# Mutating a minibinder against an Amycolatopsis recombinase domain

An arginine on a surface loop, with a histidine next to it and a partly hydrophobic helix just beyond, marked the binding site on the resolvase/invertase-type recombinase catalytic domain-containing protein from Amycolatopsis. The binder was an 84-residue helical miniprotein. All structures and binding outcomes described here came from computation, and none was measured.

Target sequence: MTASSLLSVPTLSADDKPTALLPAPPAYGYLRVPVDVPDRRARELELAVIRFAESRSLNFVSFFFDSDFGVRGGFTELVAELVRANARHVVVPSLRHLARHARLQDAMQDRLVLDAGAEVHAVWHSEAGCRERWVSGSAGADA

Starting binder: GEAEVRRELAEIAALLPGASEEARLTYQEIYDFWMEENARLIASGDRERLEEFRRKSFDMLEIFKSLVKRNVAERRRRRGGKGQ

Co-folded model of the target and the binder:
């Protein structure tokens, strides 16, 4: 915060500069919330996304929303904002917020990469999938 | 091409009356995404990206159609398989 840091020769700036002086990369949230979900639950998801972004040293900016049906206006607006802001980070509670089917999740992630160079971070990876693979070791011997 | 993808969509739609609610909701998501993205890519003029999107869409729909067919068959077996 001081002028003395600006008067220093640049050769020391990489080692001496506090990381807190550089802005953290921006991150945006994307949620797809069914119309029948209580507001309290939706707010819990939002808080989880924000806390996740902060735990990754990202500067959380705002959310984009869709319902679980219909045109994905929120996703379209998200892509436009990522491009406008040159932002590289999207946070979702889980990949199911993008889509119910893994292949469609992949297609939506492809669009984010191709249009904005952005990657998706999921707060939860899919506990059921991971648990099935690791927890059901005896059952997994058949596969 | 576009015609092949639309044919796949129609074939899957014909299976949906016998499918689970989850399959129907998944189909609706796929249909809405494809319609919007196909139109967007046509408008962009990027023919290479449009053709790749359509090819990937066809592959995805073939996989999903297989899942829907299995879902319909399983549900028929649970109900006695013949509309019993």
């Amino acid at each position: 915060m001081t002028a003395s840091s600006l008067l220093s020769v640049p050769t020391l700036s990489a080692d001496d500069k506090p990381t807190a002086l550089l802005p953290a990369p921006p991150a945006y949230g994307y949620l797809r919330v069914p119309v029948d979900v209580p507001d309290r639950r939706a707010r819990e998801l939002e808080l989880a996304v924000i806390r996740f972004a902060e735990s990754r040293s990202l500067n959380f900016v705002s959310f984009f929303f869709d319902s679980d049906f219909g045109v994905r206006g929120g996703f379209t607006e998200l892509v436009a904002e990522l491009v406008r802001a040159n932002a590289r980070h999207v946070v979702v509670p889980s990949l199911r917020h993008l889509a119910r089917h893994a292949r469609l999740q992949d297609a939506m992630q492809d669009r984010l990469v191709l249009d904005a160079g952005a990657e998706v971070h999921a707060v939860w990876h899919s506990e059921a999938g991971c648990r099935e693979r690791w927890v059901s070791g005896s059952a997994g011997a058949d596969a | 091409g576009e015609a092949e993808v639309r044919r796949e969509l129609a074939e899957i739609a014909a299976l949906l009356p016998g499918a689970s609610e989850e399959a129907r909701l998944t189909y609706q998501e796929i249909y809405d995404f494809w319609m919007e993205e196909n139109a967007r890519l046509i408008a962009s003029g990027d023919r290479e990206r449009l053709e790749e999107f359509r090819r990937k869409s066809f592959d995805m729909l073939e996989i999903f159609k297989s899942l829907v067919k299995r879902n319909v068959a399983e549900r028929r077996r649970r109900r006695g398989g013949k509309g019993q």

In the starting model, the binder's second helix placed Glu22, Leu25 and Glu29 around the target's Arg100, and Phe33 against the target's Leu104, Ala107 and Met108. The third helix ran past the target's His101, Arg103, Asp110 and Asp115. Each variant carried mutations in the binder only and was compared with the template, meaning the best design up to that point.

1. If the binder took on Glu22Lys + Leu25Met, its engagement with the target was predicted to be severely impaired. Glu22 had formed a salt bridge with the target's Arg100, and Leu25 had packed against that same arginine. The variant had no reliable binding pose. Reversing the charge beside Arg100 was a plausible cause, although the methionine could also have contributed.

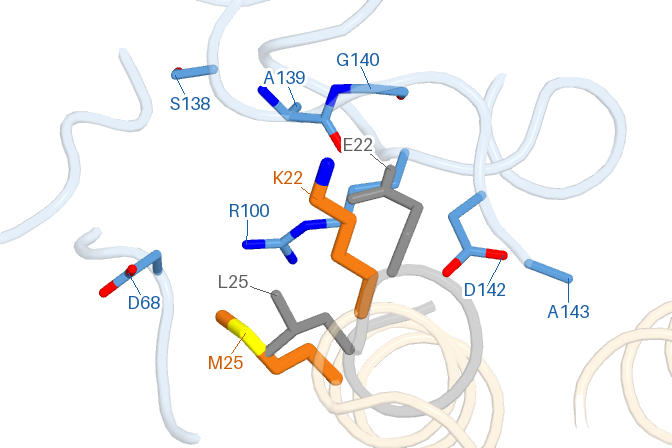
Glu22Lys + Leu25Met near the target's Asp68 and Arg100, with old side chains in gray, new ones in orange and target residues in blue. Each close-up shows one of several predicted models, with close polar atoms joined by dashes; a bond that most other predictions lack is treated as absent in the text.

2. Leu25Ala + Met60Leu was evaluated for its effect on binding, and the prediction was strongly unfavorable. Ala25 still touched the target's Arg100, but Leu60 reached only the target's Arg103, whereas methionine had also covered Leu104. The shorter, branched side chain may have left a gap that new packing of the binder's Phe64 and Leu67 on the target's Trp134 could not offset.

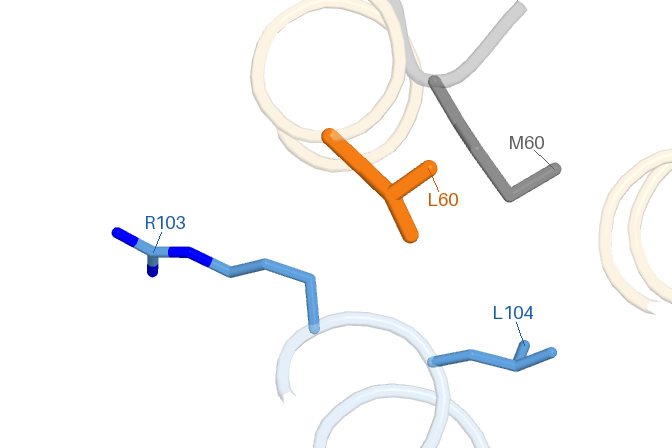
Met60Leu beside the target's Arg103 and Leu104.

3. Following Gln28Arg + Phe33Trp, predicted affinity fell far below the template's. Gln28 had made no stable contact, while Phe33 had rested on the target's hydrophobic patch of Leu104, Ala107 and Met108. No convincing complex emerged, so neither the added positive charge nor the larger ring could be singled out.

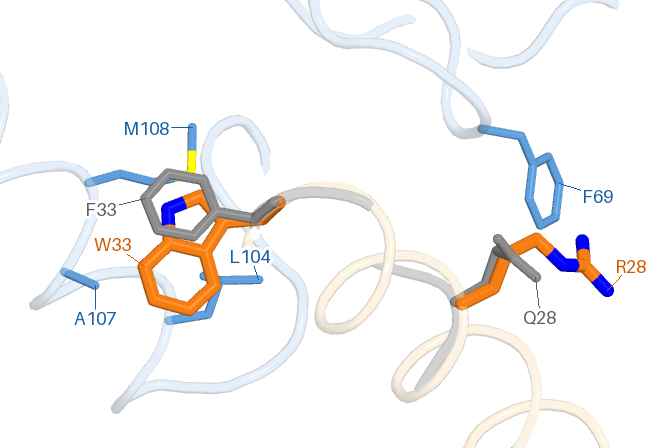
Gln28Arg + Phe33Trp with the target's Phe69, Leu104, Ala107 and Met108.

4. With Gln28Val + Phe33Ile included, the binder was expected to underperform the template by a wide margin. Again the model settled on no dependable pose. Isoleucine lacks the broad ring that had covered the hydrophobic patch, and both new residues are β-branched, which tends to weaken a helix.

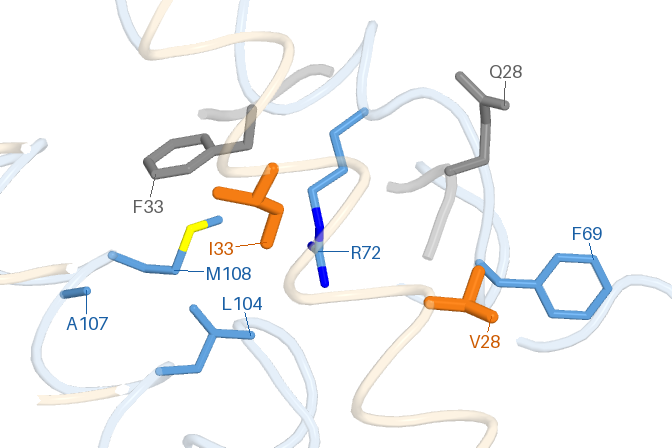
Gln28Val + Phe33Ile with the target's Arg72, Leu104, Ala107 and Met108.

5. If the binder acquired Arg49Ile + Leu67Ile, its modelled engagement was greatly weakened. Arg49 had laid its long stem on the target's Leu114 and paired its charged tip with the target's Asp115, while Leu67 had only grazed the target's His101. The variant's placement was uncertain, perhaps because isoleucine could not supply that salt bridge.

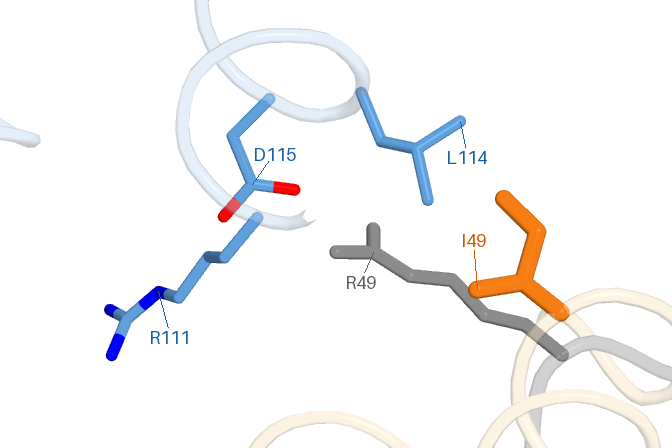
Arg49Ile near the target's Arg111, Leu114 and Asp115.

6. Ile63Asp + Asn71Asp was assessed, and the computed verdict was favorable. Ile63 had scarcely reached the target's Arg103, but Asp63 formed a salt bridge with it, and the binder's Met60 gained packing on the target's His101. Position 71 made no lasting contact before or after. The new charge pair was the likelier explanation, and both mutations entered the template.

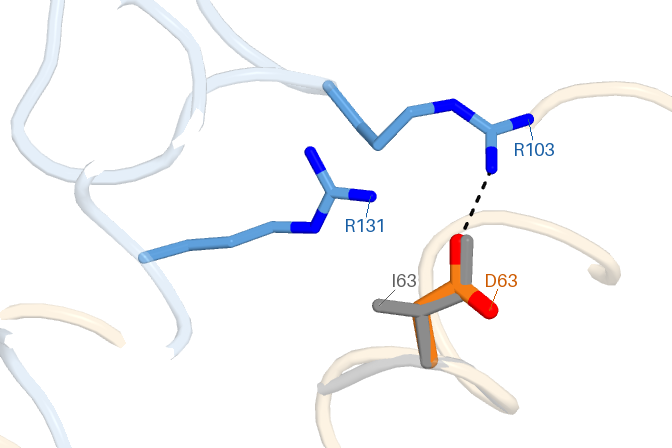
Ile63Asp with the target's Arg103 and Arg131.

7. After Glu22Asp + Phe64Arg, predicted affinity decreased sharply. Asp22 kept the salt bridge to the target's Arg100, but Arg64 only brushed the target's His101, where phenylalanine had packed. The binder shifted, and its Glu36 gained a hydrogen bond to the target's Thr76. Trading a ring for a positive charge near so many target arginines probably hurt.

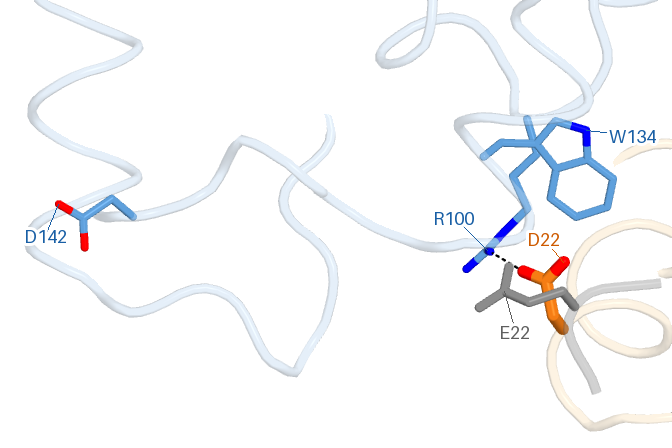
Glu22Asp with the target's Arg100, Trp134 and Asp142.

8. As long as Thr26Trp + Arg78Asn was present, the binder was predicted to trail far behind the template. Thr26, in the second helix, had packed on the target's Arg100; tryptophan also reached the target's His101, Arg133 and Trp134. Position 78 stayed clear of the interface. The pose shifted, suggesting that the bulky ring won its extra contacts by displacing the binder.

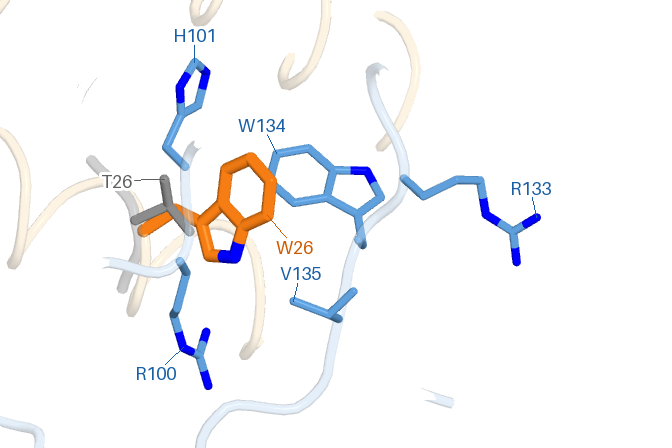
Thr26Trp among the target's Arg100, His101, Arg133 and Trp134.

9. If the binder took on Phe33Met + Leu67Lys, its engagement was expected to suffer badly. It docked differently: Met33 lay against the target's Phe69 and Arg100, away from the patch phenylalanine had covered, and position 67 exchanged a glancing contact with the target's His101 for one with Val71. A flexible chain at 33 may have anchored the helix less well than a ring.

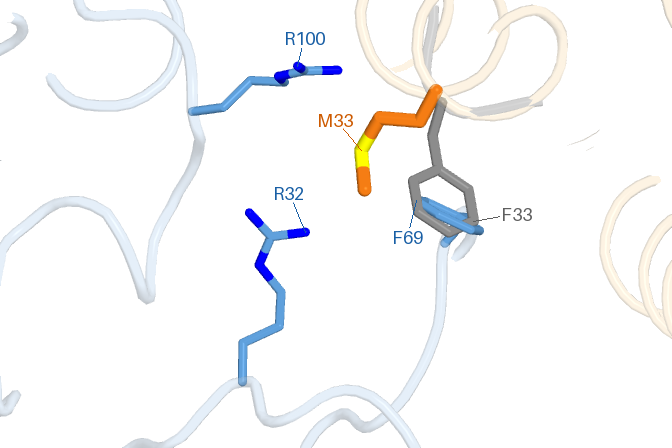
Phe33Met with the target's Arg32, Phe69 and Arg100.

10. Glu29Asp + Asp71Ser was evaluated, and the prediction was unfavorable. Asp29 retained the salt bridges to the target's Arg32, Arg72 and Arg100, but lost glutamate's packing on Arg100 and its hydrogen bond to that residue's backbone. The binder's Met60 also left the target's His101, while position 71 remained out of contact. Side-chain length at 29 appeared to matter alongside charge.

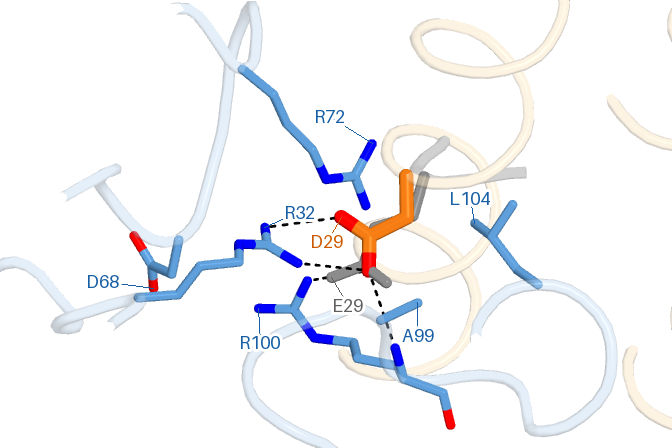
Glu29Asp among the target's Arg32, Arg72 and Arg100.

11. Following Phe33Trp + Ser66Arg, predicted affinity rose above the template's. Trp33 kept phenylalanine's contacts with the target's Leu104, Ala107 and Met108 and extended to Phe75 and Arg111. Position 66 touched the target in neither form, while the binder's Ala23 and Leu67 gained packing on the target's Trp134. The larger ring probably filled the patch more fully, which suggested that variant 3 had suffered from Gln28Arg or from its earlier template. Both mutations were carried forward.

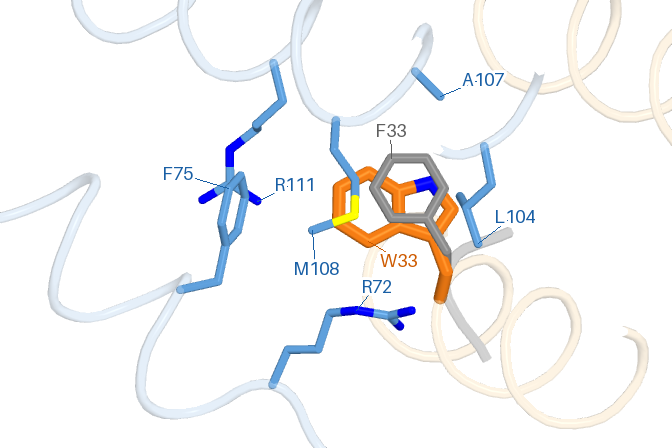
Phe33Trp against the target's Phe75, Leu104, Ala107, Met108 and Arg111.

12. With Arg49Asn + Arg70Tyr included, the binder was expected to underperform the template. Short, neutral Asn49 lost both the packing on the target's Leu114 and the salt bridge to Asp115. Tyr70, replacing an arginine with no regular partner, merely skimmed the target's Val135, apparently too little to compensate.

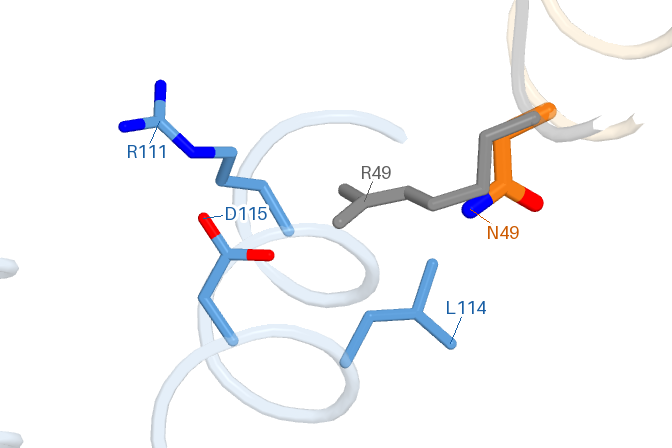
Arg49Asn near the target's Arg111, Leu114 and Asp115.

13. If the binder acquired Ile30Met + Asp59Lys, its modelled engagement was heavily impaired. Ile30 had packed on the target's His101, but Met30 met Phe69 and Gly70 in a shifted pose. Lys59 lost aspartate's faint contact with the target's Arg103 and may have been repelled by it. The binder's Glu29, Trp33 and Met60 also lost their respective links to the target's Arg100, Arg111 and His101.

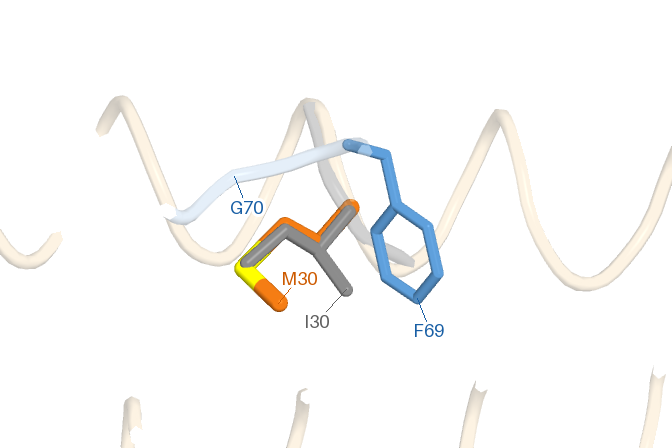
Ile30Met beside the target's Phe69 and Gly70.

14. Ala23Met + Arg49Lys was assessed, and the computed verdict was unfavorable. Lys49 still packed on the target's Leu114 but missed Asp115, suggesting that positive charge needed arginine's reach. Met23 lost alanine's contact with the target's Trp134, as did the binder's Phe64 and Leu67, so either mutation could have been responsible.

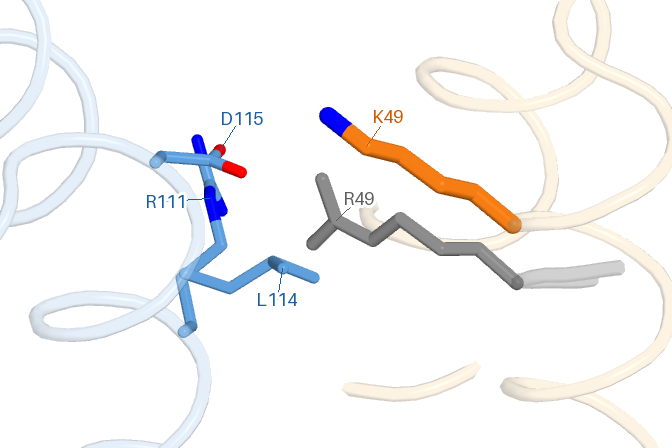
Arg49Lys near the target's Arg111, Leu114 and Asp115.

15. After Trp33Tyr + Met60Gln, predicted affinity dropped steeply. Trp33 had spanned the hydrophobic patch, and Met60 had covered the target's His101, Arg103 and Leu104. No trustworthy pose was found, plausibly because both replacements brought more polar groups to surfaces suited to nonpolar packing.

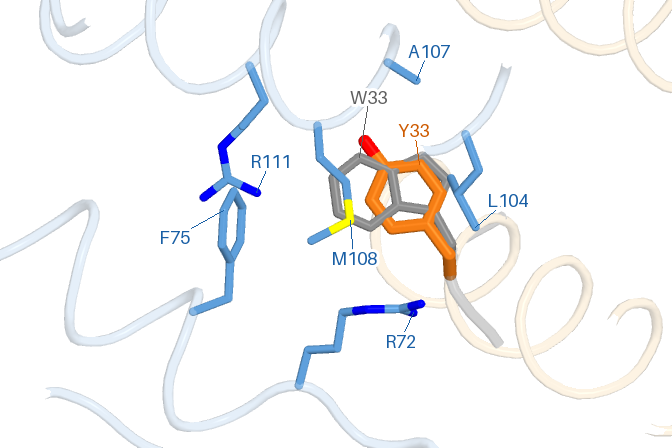
Trp33Tyr with the target's Phe75, Leu104, Ala107, Met108 and Arg111.

16. As long as Leu25Trp + Thr26Leu was present, the binder was predicted to fall short of the template. Trp25 spread from the target's Arg100 to Asp68 and Phe69, and Leu26 from the target's His101 to Arg100 and Trp134. New polar contacts formed with the target's Arg133 and Trp134, but the binder's Glu22 and Glu29 lost their salt bridges to Arg100. The added bulk seemed to disrupt more valuable interactions than it created.

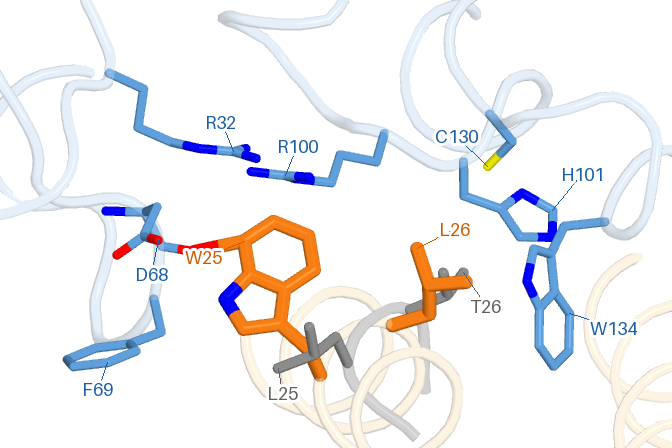
Leu25Trp + Thr26Leu with the target's Asp68, Phe69, Arg100, His101 and Trp134.

17. If the binder took on Arg49Ala + Leu67Ser, its engagement was expected to weaken. Ala49 no longer reached the target's Leu114 or Asp115, and Ser67 gave up leucine's packing on the target's Arg133 and Trp134. The binder's Met60 slipped off the target's His101. A new hydrogen bond from the binder's Glu29 backbone to the target's Arg72 apparently could not repay these losses.

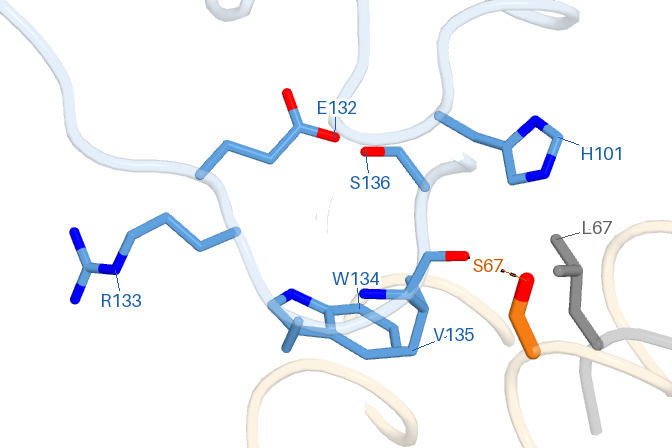
Leu67Ser near the target's His101, Arg133 and Trp134.

18. Leu25Lys + Glu36Ser was evaluated, and the prediction was favorable. Lys25 packed on the target's Arg100 as leucine had, despite bringing like charges together. Ser36 dropped glutamate's marginal contacts with the target's Val71 and Arg72, and the binder's Asp63 gained packing on the target's Arg103. These contacts did not clearly explain the gain. Both mutations joined the template.

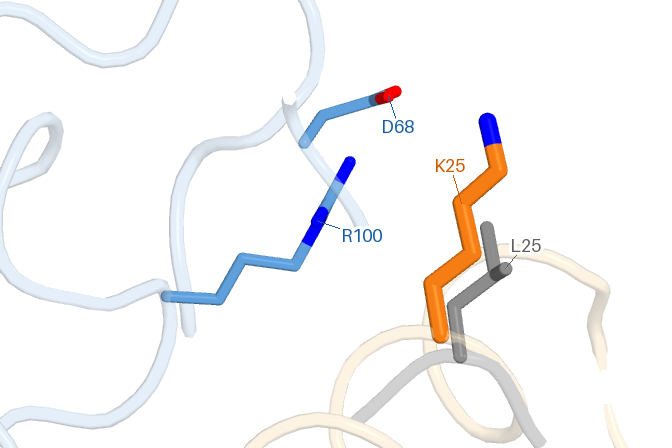
Leu25Lys beside the target's Asp68 and Arg100.

19. Following Glu29Val + Phe64Lys, predicted affinity decreased drastically. Valine removed the carboxylate that had bridged the target's Arg32, Arg72 and Arg100, and lysine removed the ring that had packed on the target's His101. The model could not place this variant with confidence, and either loss might have sufficed.

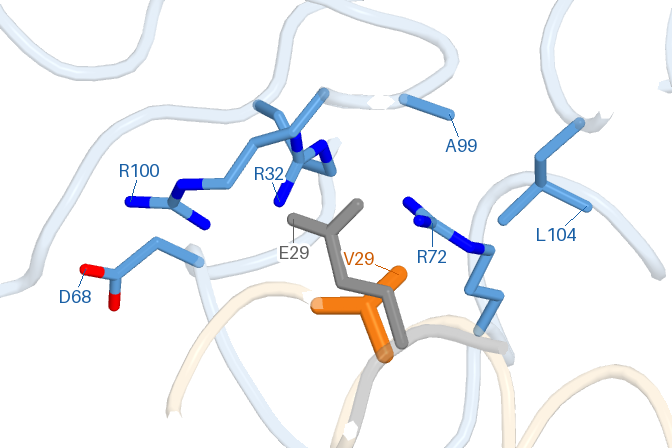
Glu29Val with the target's Arg32, Arg72 and Arg100.

Variant 18 was the best design overall, carrying Leu25Lys + Phe33Trp + Glu36Ser + Ile63Asp + Ser66Arg + Asn71Asp. It was predicted to bind far better than the starting design, with a confidently modelled interface.

Final binder: GEAEVRRELAEIAALLPGASEEARKTYQEIYDWWMSENARLIASGDRERLEEFRRKSFDMLEDFKRLVKRDVAERRRRRGGKGQ

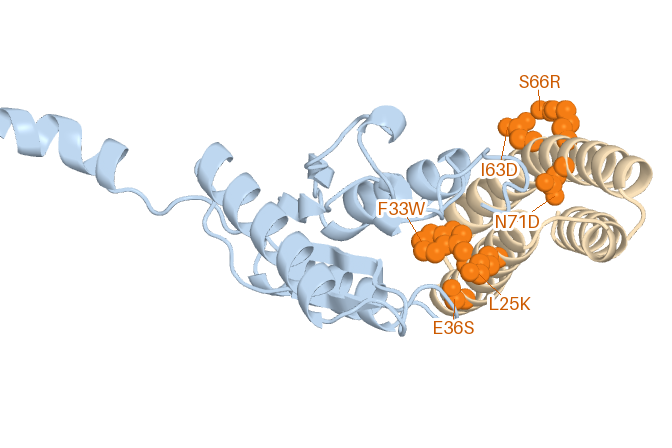
The final complex, with the target in pale blue, the binder in pale orange and side chains that differ from the start as orange spheres.

Because mutations came in pairs, the preference at any single position remained an inference. The predictions favored acidic binder residues facing the target's arginines: Glu29 among Arg32, Arg72 and Arg100, Glu22 beside Arg100, and Asp63 beside Arg103. The binder's Glu37 also paired with the target's Arg111, although it was never varied. Where the target turned acidic, long basic side chains suited it, above all Arg49 against Leu114 and Asp115, with the unvaried Arg40 and Lys56 meeting Asp115 and Asp110, respectively.

Between these charges, the predictions favored a large aromatic residue at binder position 33, preferably tryptophan, on the target's Phe75, Leu104, Ala107 and Met108. Nonpolar Ile30, Met60 and Phe64 enclosed the target's His101, and position 25 accepted leucine or lysine along Arg100. The models argued against shortening Glu29, replacing Arg49, putting positive charge at 22, 59 or 64, and crowding 25 and 26 with bulky side chains whose extra contacts came at the expense of the pose or its salt bridges.